The target is an SRPBCC domain-containing protein from Sphingomonadaceae.

Target sequence: MKPVLFAALTLLILNSGFASATPADAELVDGVAPDGSRYYQDSLVIHAPAHRLWSAFTDTTVYRSWTVPVAAVDFRLGGMIEASYDPAGHLGDPQNIKNAVIAYVPDRLLVFRNVQAPARLPGGEVYGQTIKTIEFRALDAPTTEVTLSGVGFAKGAASDRLYAFFSTGDKGVLTALRSAFETKQP

Starting minibinder sequence: SEEILEEQLKFLLPEPTRKKAMKVLRKAKKKGWTEEEIEKELRKHVPGLPNFLIYITIALYVAIYVDGN

Predicted structure:
């Protein structure tokens, strides 16, 4: 929030640049942990209930409806989330992305770690050294803040490429999620 | 840079889809298109591209090609 001129003045106590104050796009926050590894968090407020957005990552049919057609979610501890970005691909292909579910709190938190990455992923060889999280924070019944985080990016060229790809690309993931599930207001 | 953006897109977009997308994105930078305009032009010129991939592509474009990160 920027202070703007108001005022006994006019408009500006809490309303800086209102013509430029659009609905929030995904917000990136990043840093360096005490062990020297990098982390990031991308967040977006979406006008949709937390349970609906949760199902978009945990139910195969819902996951496919907004991501890619070649995908499956085996939602359980140790289950795999698998996807191919190749429209001619198949589940089980050795170049698919496979992420293992390592922890969850229903409707609030999903934690996963990569166990298979395609050769084309920038820095994919170190993806399994990182942890990815999805947080769903209900702001009220119809509104959820979704945060995608990545942690454990060590120093190194491969890790730097992977970090750059995910910290930026996860903004696109949040945008796609909002586009698919946000409820319209009259 | 354009080269960095195209390298990042190698993971998301196989050929010939990537070349078609890059043509749209070069024009977008030259003309100063908004994200909404880029989305519309990608749908028009790169048919069949899932929304998921369109929005990741636009996010990479903004961060790499426009903002120079």
């Amino acid at each position: 929030m920027k202070p703007v001129l108001f005022a006994a003045l006019t408009l500006l106590i809490l309303n800086s640049g209102f013509a430029s104050a659009t609905p929030a796009d995904a917000e990136l926050v990043d840093g360096v942990a005490p062990d020297g590894s990098r982390y990031y968090q991308d967040s977006l407020v979406i006008h949709a209930p937390a349970h609906r957005l949760w199902s978009a990552f945990t139910d195969t049919t819902v996951y496919r409806s907004w991501t890619v057609p070649v995908a499956a979610v085996d939602f359980r501890l140790g289950g795999m989330i698998e996807a191919s970005y190749d429209p001619a691909g198949h589940l089980g292909d050795p170049q698919n992305i496979k992420n293992a579910v390592i922890a969850y709190v229903p409707d609030r938190l999903l934690v996963f770690r990569n166990v298979q990455a395609p050769a084309r992923l920038p820095g994919g060889e170190v993806y399994g050294q990182t942890i990815k999280t999805i947080e769903f924070r209900a702001l009220d019944a119809p509104t959820t803040e979704v945060t995608l985080s990545g942690v454990g990016f060590a120093k190194g060229a491969a890790s730097d490429r992977l970090y750059a790809f995910f910290s930026t690309g996860d903004k696109g993931v949040l945008t796609a999620l909002r586009s698919a599930f946000e409820t319209k207001q009259p | 840079s354009e080269e960095i953006l195209e390298e990042q897109l190698k993971f998301l977009l196989p050929e010939p889809t990537r070349k078609k997308a890059m043509k749209v994105l070069r024009k977008a930078k030259k003309k100063g298109w908004t994200e909404e305009e880029i989305e519309k032009e990608l749908r028009k010129h790169v048919p069949g591209l899932p929304n998921f991939l369109i929005y990741i592509t636009i996010a990479l474009y903004v961060a790499i090609y426009v903002d120079g990160n």

All structures and effects on binding below are computed, not measured, and reflect how a structure prediction model judges each interface.

## Step 1: F52I

Following F52I, the target is predicted to be bound far worse than by the starting design. F52, in the binder's fourth helix, rests against target W66, T67, Y85 and V173. The isoleucine variant cannot be placed reliably, suggesting that hydrophobicity alone does not replace a flat ring among these aromatic neighbors.

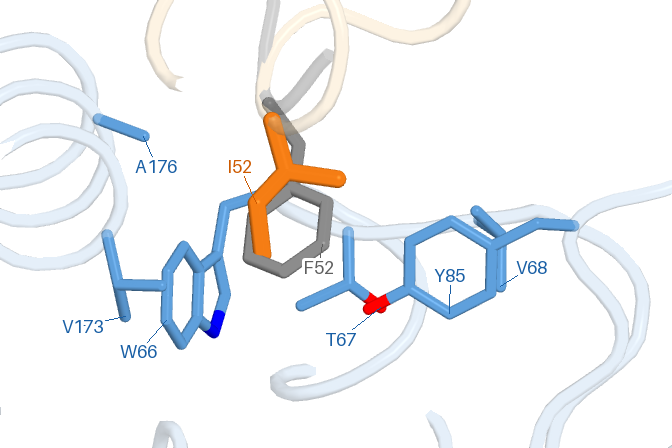
F52I beside target W66, T67, Y85 and V173, with the old side chain gray, the new one orange and target residues blue. Each close-up shows one of several predicted models, with close polar atoms joined by dashes; the text follows the consensus of the predictions, so the two can differ.

## Step 2: Q8F

Q8F is predicted to be highly favorable for binding. In the binder's first helix, glutamine meets only target F165, whereas phenylalanine also reaches P122 and A164, probably covering this nonpolar patch better. Binder E7 gains contact with target P122 and a salt bridge to R161, although binder L60 leaves target T168. This becomes the best design so far.

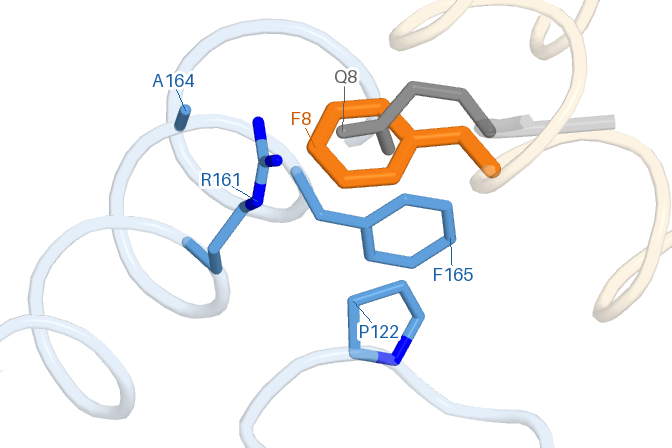
Q8F with target P122, R161, A164 and F165.

## Step 3: E35D and F52N

Owing to E35D and F52N, the modelled complex weakens greatly, and both are discarded. N52 keeps target T67 and forms a backbone hydrogen bond with W66, but loses Y85 and V173. In the binder's third helix, D35 meets target T22 and P23, where E35 has no stable contact. Losing the ring is the likelier cause, though neither mutation is isolated here.

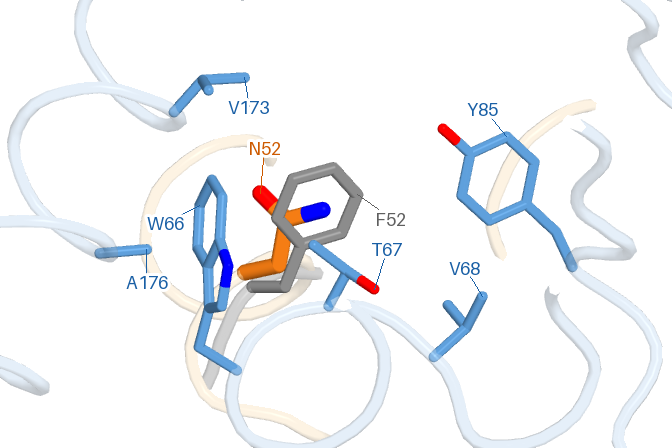
F52N with target W66, T67, Y85 and V173.

## Step 4: F52H

Within the binder, F52H sharply decreases predicted affinity and is rejected. The contacts of F52 with target W66, T67, Y85 and V173 give way to an uncertain binding arrangement. Histidine is aromatic, but may be too small and polar for this site.

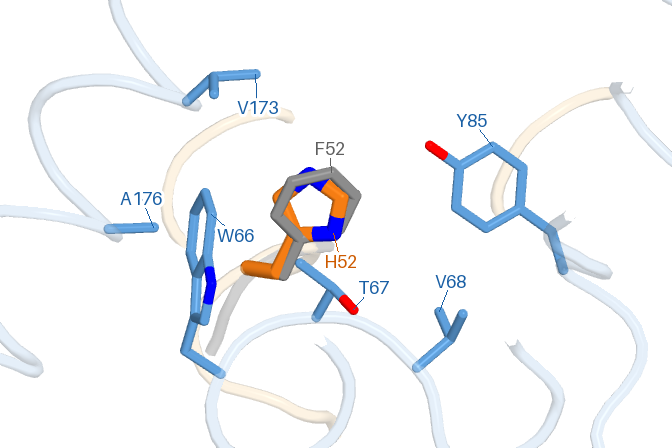
F52H with target W66, T67, Y85 and V173.

## Step 5: L12R and E35D

With L12R and E35D, predicted affinity falls far below that of the best design so far. R12, in the first helix, retains leucine's contacts with target Y85 and F165, and D35 hydrogen-bonds to target T22. However, binder E7, L53 and L60 lose target P122, Y85 and F165, respectively. A charge beside the aromatic rings may disturb nearby packing, but the pair obscures each mutation's share.

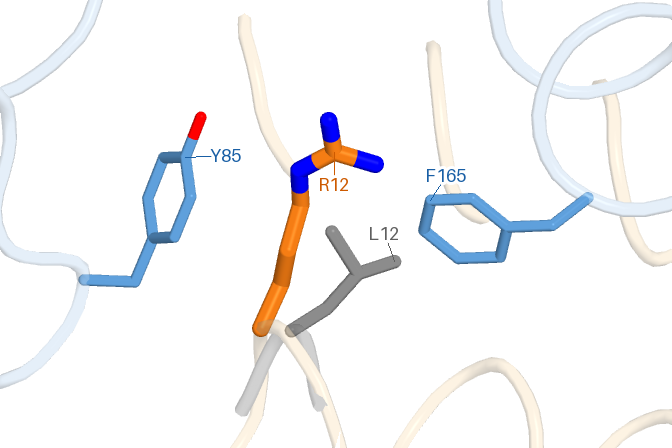
L12R with target Y85 and F165.

## Step 6: E7L and F52W

Following E7L and F52W, the target is expected to be bound far worse, and neither is kept. No dependable model of the complex emerges. Leucine cannot form E7's salt bridge to target R161, and tryptophan may crowd the site between target W66 and Y85. Either could be responsible.

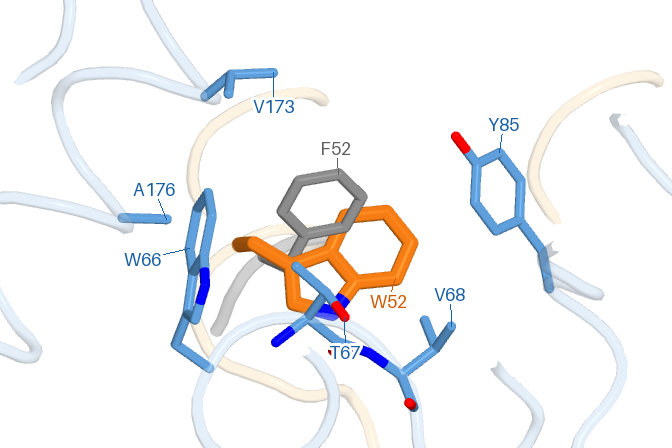
F52W, laid onto the earlier design's pose, with target W66, T67, Y85 and V173.

## Step 7: L12I and Y55S

L12I with Y55S is predicted to be very unfavorable, and the pair is dropped. Binder Y55, in the fourth helix, lies along target G172, T175, A176 and S179, a surface serine is probably too short to cover. Isoleucine's branching could also alter the fit against target Y85 and F165. The variant's placement is too uncertain to test either explanation.

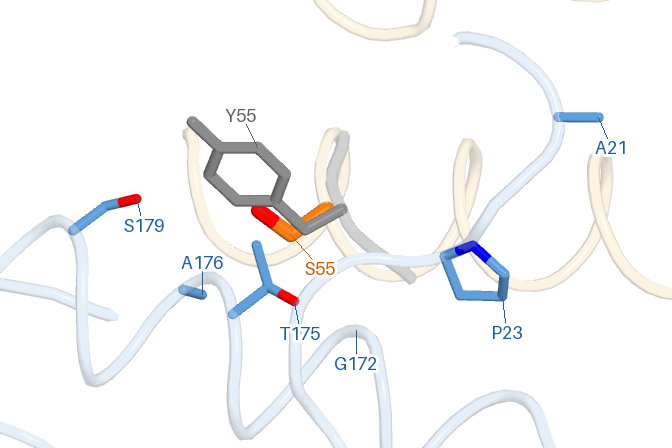
Y55S with target G172, T175, A176 and S179.

## Step 8: L12R

Owing to L12R alone, the modelled complex weakens, so leucine stays. Arginine keeps target Y85 and F165 and adds a hydrogen bond to Y85, while binder E7 loses target P122. The new bond apparently does not repay placing a charge against these rings.

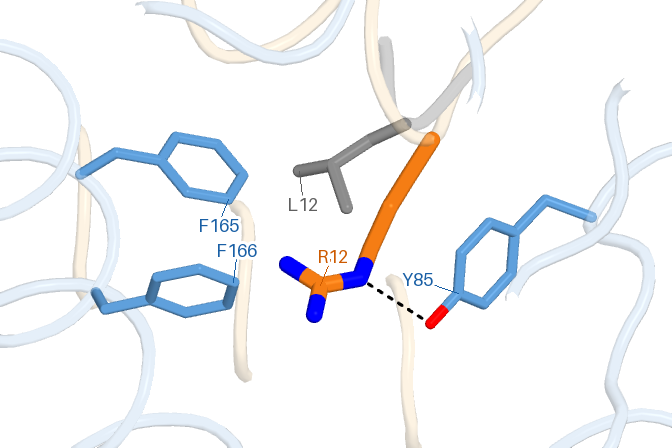
L12R with target Y85, F165 and F166.

## Step 9: L12Q

Within the binder, L12Q decreases predicted affinity and is not retained. Glutamine touches target Y85 and F165 just as leucine does, so contacts alone do not explain the decline. Together with L12R, it suggests that polar groups suit this position poorly, charged or not.

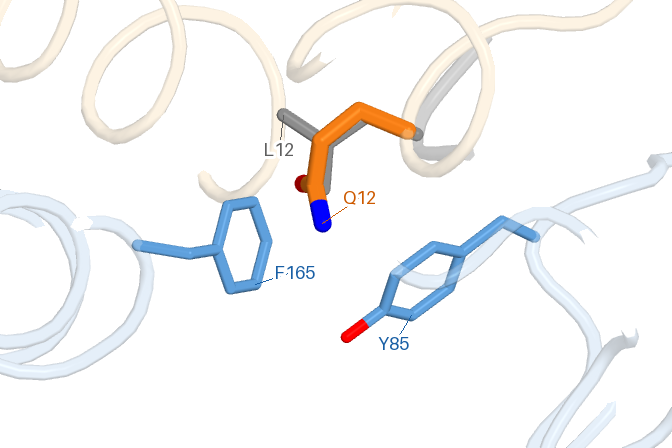
L12Q with target Y85 and F165.

## Step 10: L60A

With L60A, predicted affinity falls steeply, and the mutation is rejected. L60 extends from the fourth helix to target F165, whereas alanine only grazes T168. The binder shifts, E7 and F8 both lose target P122, and the salt bridge to R161 breaks. Leucine's bulk thus appears to help seat the first helix too.

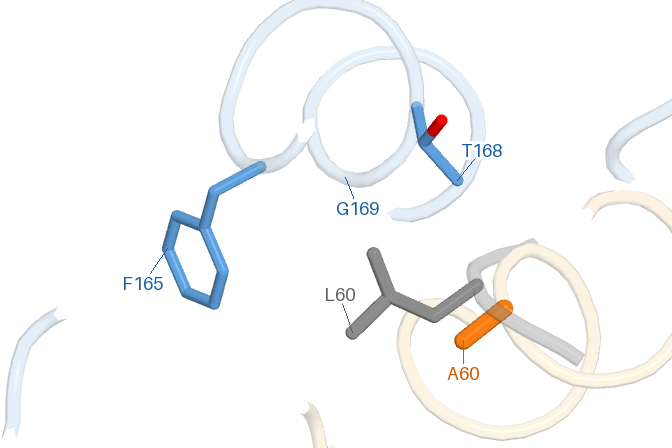
L60A with target F165, T168 and G169.

## Step 11: E36G

Following E36G, the target is predicted to be bound about as well as by the best design so far, which stands. E36, in the third helix, has no lasting target contact, and glycine merely brushes target T22. The position seems to contribute little.

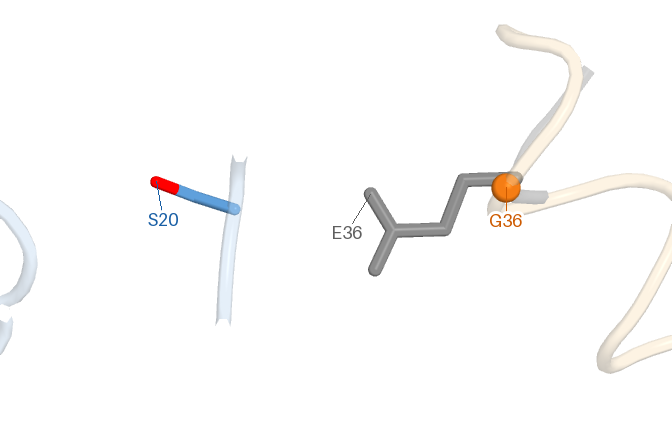
E36G near target S20.

## Step 12: A59H

A59H has essentially no predicted effect on binding and is not carried forward. Alanine, in the fourth helix, lightly touches target T168, K171 and G172. Histidine sits more fully against K171, G172 and T175, and binder L60 regains target T168. The site evidently has room, but the added contact brings no clear benefit.

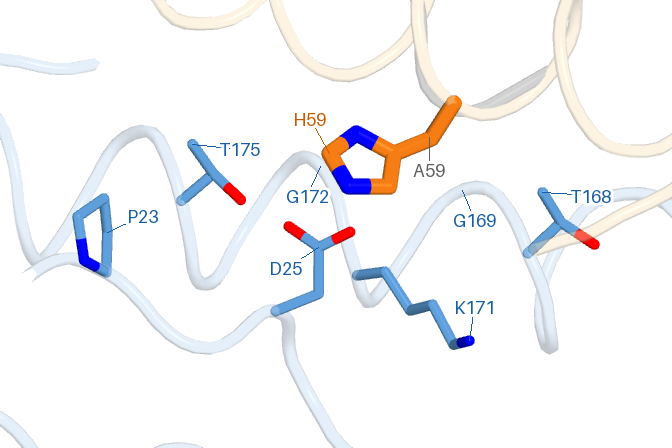
A59H with target T168, K171, G172 and T175.

## Step 13: G32D and E35D

Owing to G32D and E35D, the modelled complex strengthens, giving a new best design so far. Binder position 32, in a loop, makes no persistent target contact before or after. D35 skims target T22, P23 and A24, where glutamate has no regular partner. Such light contacts do not explain the gain, and neither mutation can be credited alone.

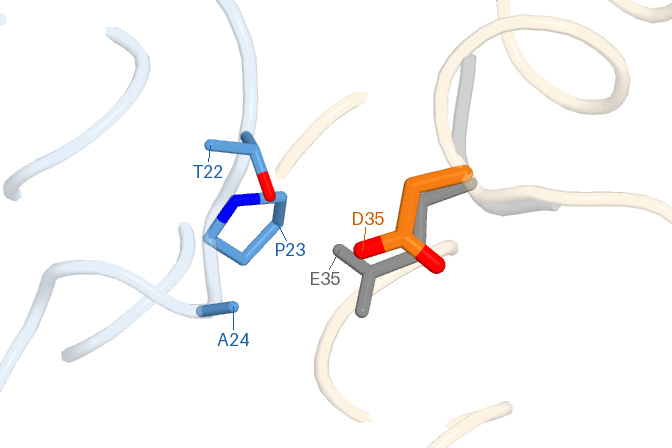
E35D with target T22, P23 and A24.

## Step 14: P14K and K40E

Within the binder, P14K and K40E together decrease predicted affinity, and both are set aside. Loop residue 14 touches target D86 as either proline or lysine, with no salt bridge appearing. Position 40, in the third helix, stays clear of the interface. The contacts leave the decline unexplained, though losing proline may loosen the loop.

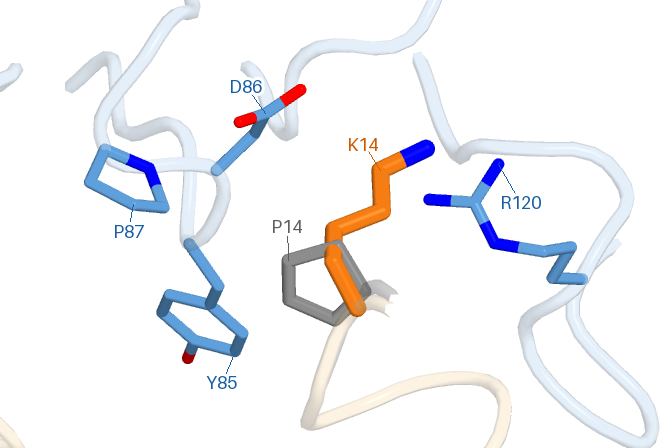
P14K with target Y85, D86, P87 and R120.

## Step 15: I64F

With I64F, predicted affinity rises, and the variant becomes the best design so far. Isoleucine, in the fourth helix, has no consistent target contact, while phenylalanine reaches target A164 and T168. Binder F8 also gains target R161, although binder L12 loses target F165. The longer side chain probably extends the nonpolar interface along the target helix.

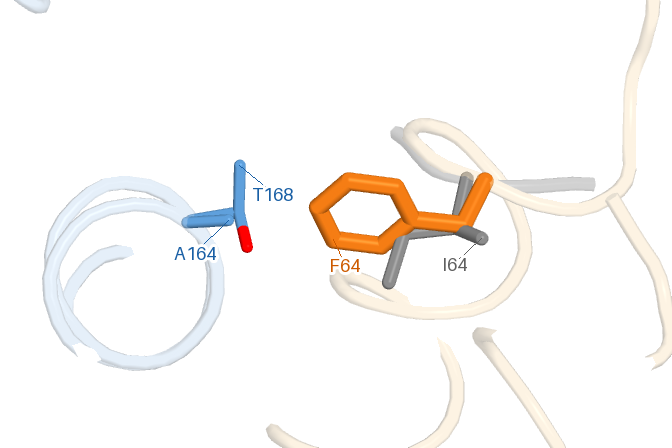
I64F with target A164 and T168.

## Step 16: F8Q

Following the reversion F8Q, the target is predicted to be bound far worse, so F8 remains. Phenylalanine lies against target P122, R161, A164 and F165, but glutamine makes only glancing contact with P122 and F165. Binder E7 loses P122 and its salt bridge to R161. Mirroring step 2, this suggests the ring also positions its neighbor.

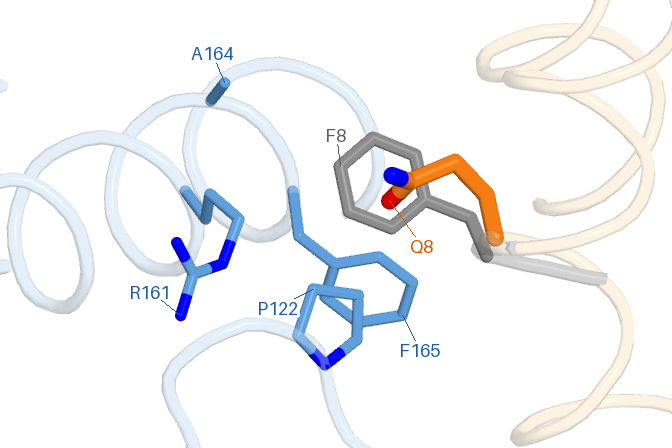
F8Q with target P122, R161, A164 and F165.

## Step 17: E7L and F11L

E7L with F11L is computed to be strongly unfavorable, and neither is adopted. L7 keeps target P122 but lacks the salt bridge to R161. F11, in the first helix, nestles among target Y85, I97, P118, R120, L121 and F165. Leucine loses packing with I97 and R120 while keeping the backbone hydrogen bond to R120. Either mutation could account for the result.

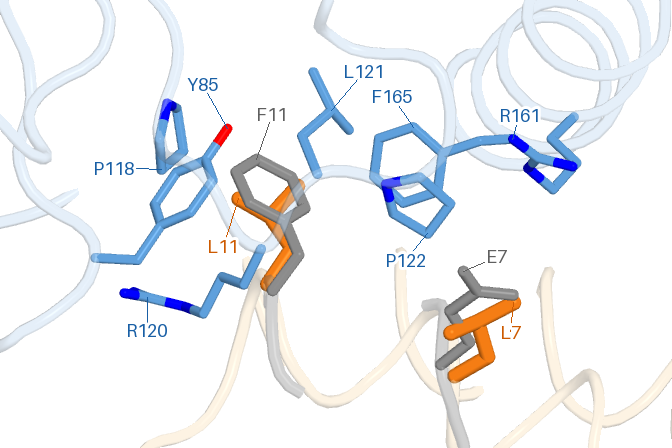
F11L and E7L with target Y85, P118, R120, L121, P122, R161 and F165.

## Step 18: F11L

Owing to F11L alone, the modelled complex weakens greatly, and F11 is retained. Leucine again loses target I97 and R120, this time including the hydrogen bond. Binder F8, P14 and F52 lose target R161, D86 and Y85, respectively, though L12 regains F165. Leucine probably underfills the pocket. This could account for step 17, leaving the cost of E7L unknown.

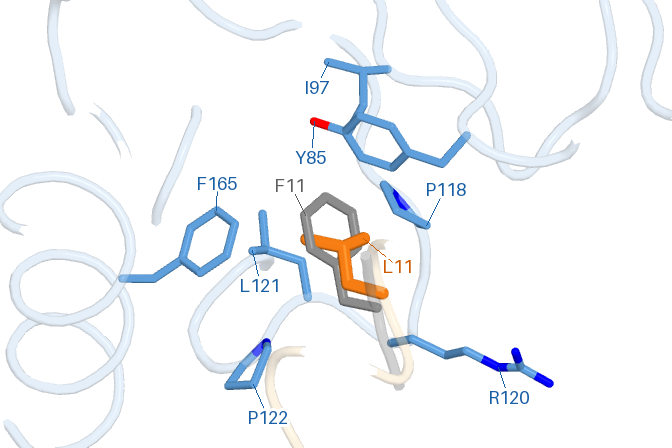
F11L with target Y85, I97, P118, R120, L121 and F165.

## Final design and target preferences

The best design overall comes from step 15 and carries Q8F, G32D, E35D and I64F. It is predicted to bind far better than the starting design, with a confidently modelled interface.

Final sequence: SEEILEEFLKFLLPEPTRKKAMKVLRKAKKKDWTDEEIEKELRKHVPGLPNFLIYITIALYVAFYVDGN

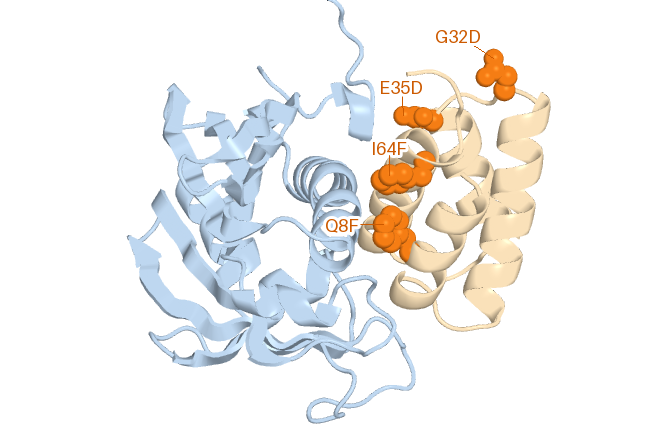
The final complex, with the target pale blue, the binder pale orange and side chains that differ from the start as orange spheres.

The predictions favor a largely nonpolar interface built from the binder's first and fourth helices. Phenylalanine is preferred at binder position 8 against target P122 and F165, at 11 in the pocket reaching I97, at 52 between W66 and Y85, and at 64 over A164 and T168. Leucine suits position 12 beside target Y85 and position 60 against F165.

The favored design also keeps E7 paired with target R161, Y55 along the target helix, and aspartates at 32 and 35, although none is tested in isolation. Binder positions 36 and 59 tolerate the substitutions tried, without predicted gain. The predictions argue against shrinking residue 11 or 60, placing polar side chains at 8 or 12, and replacing F52, even with another ring.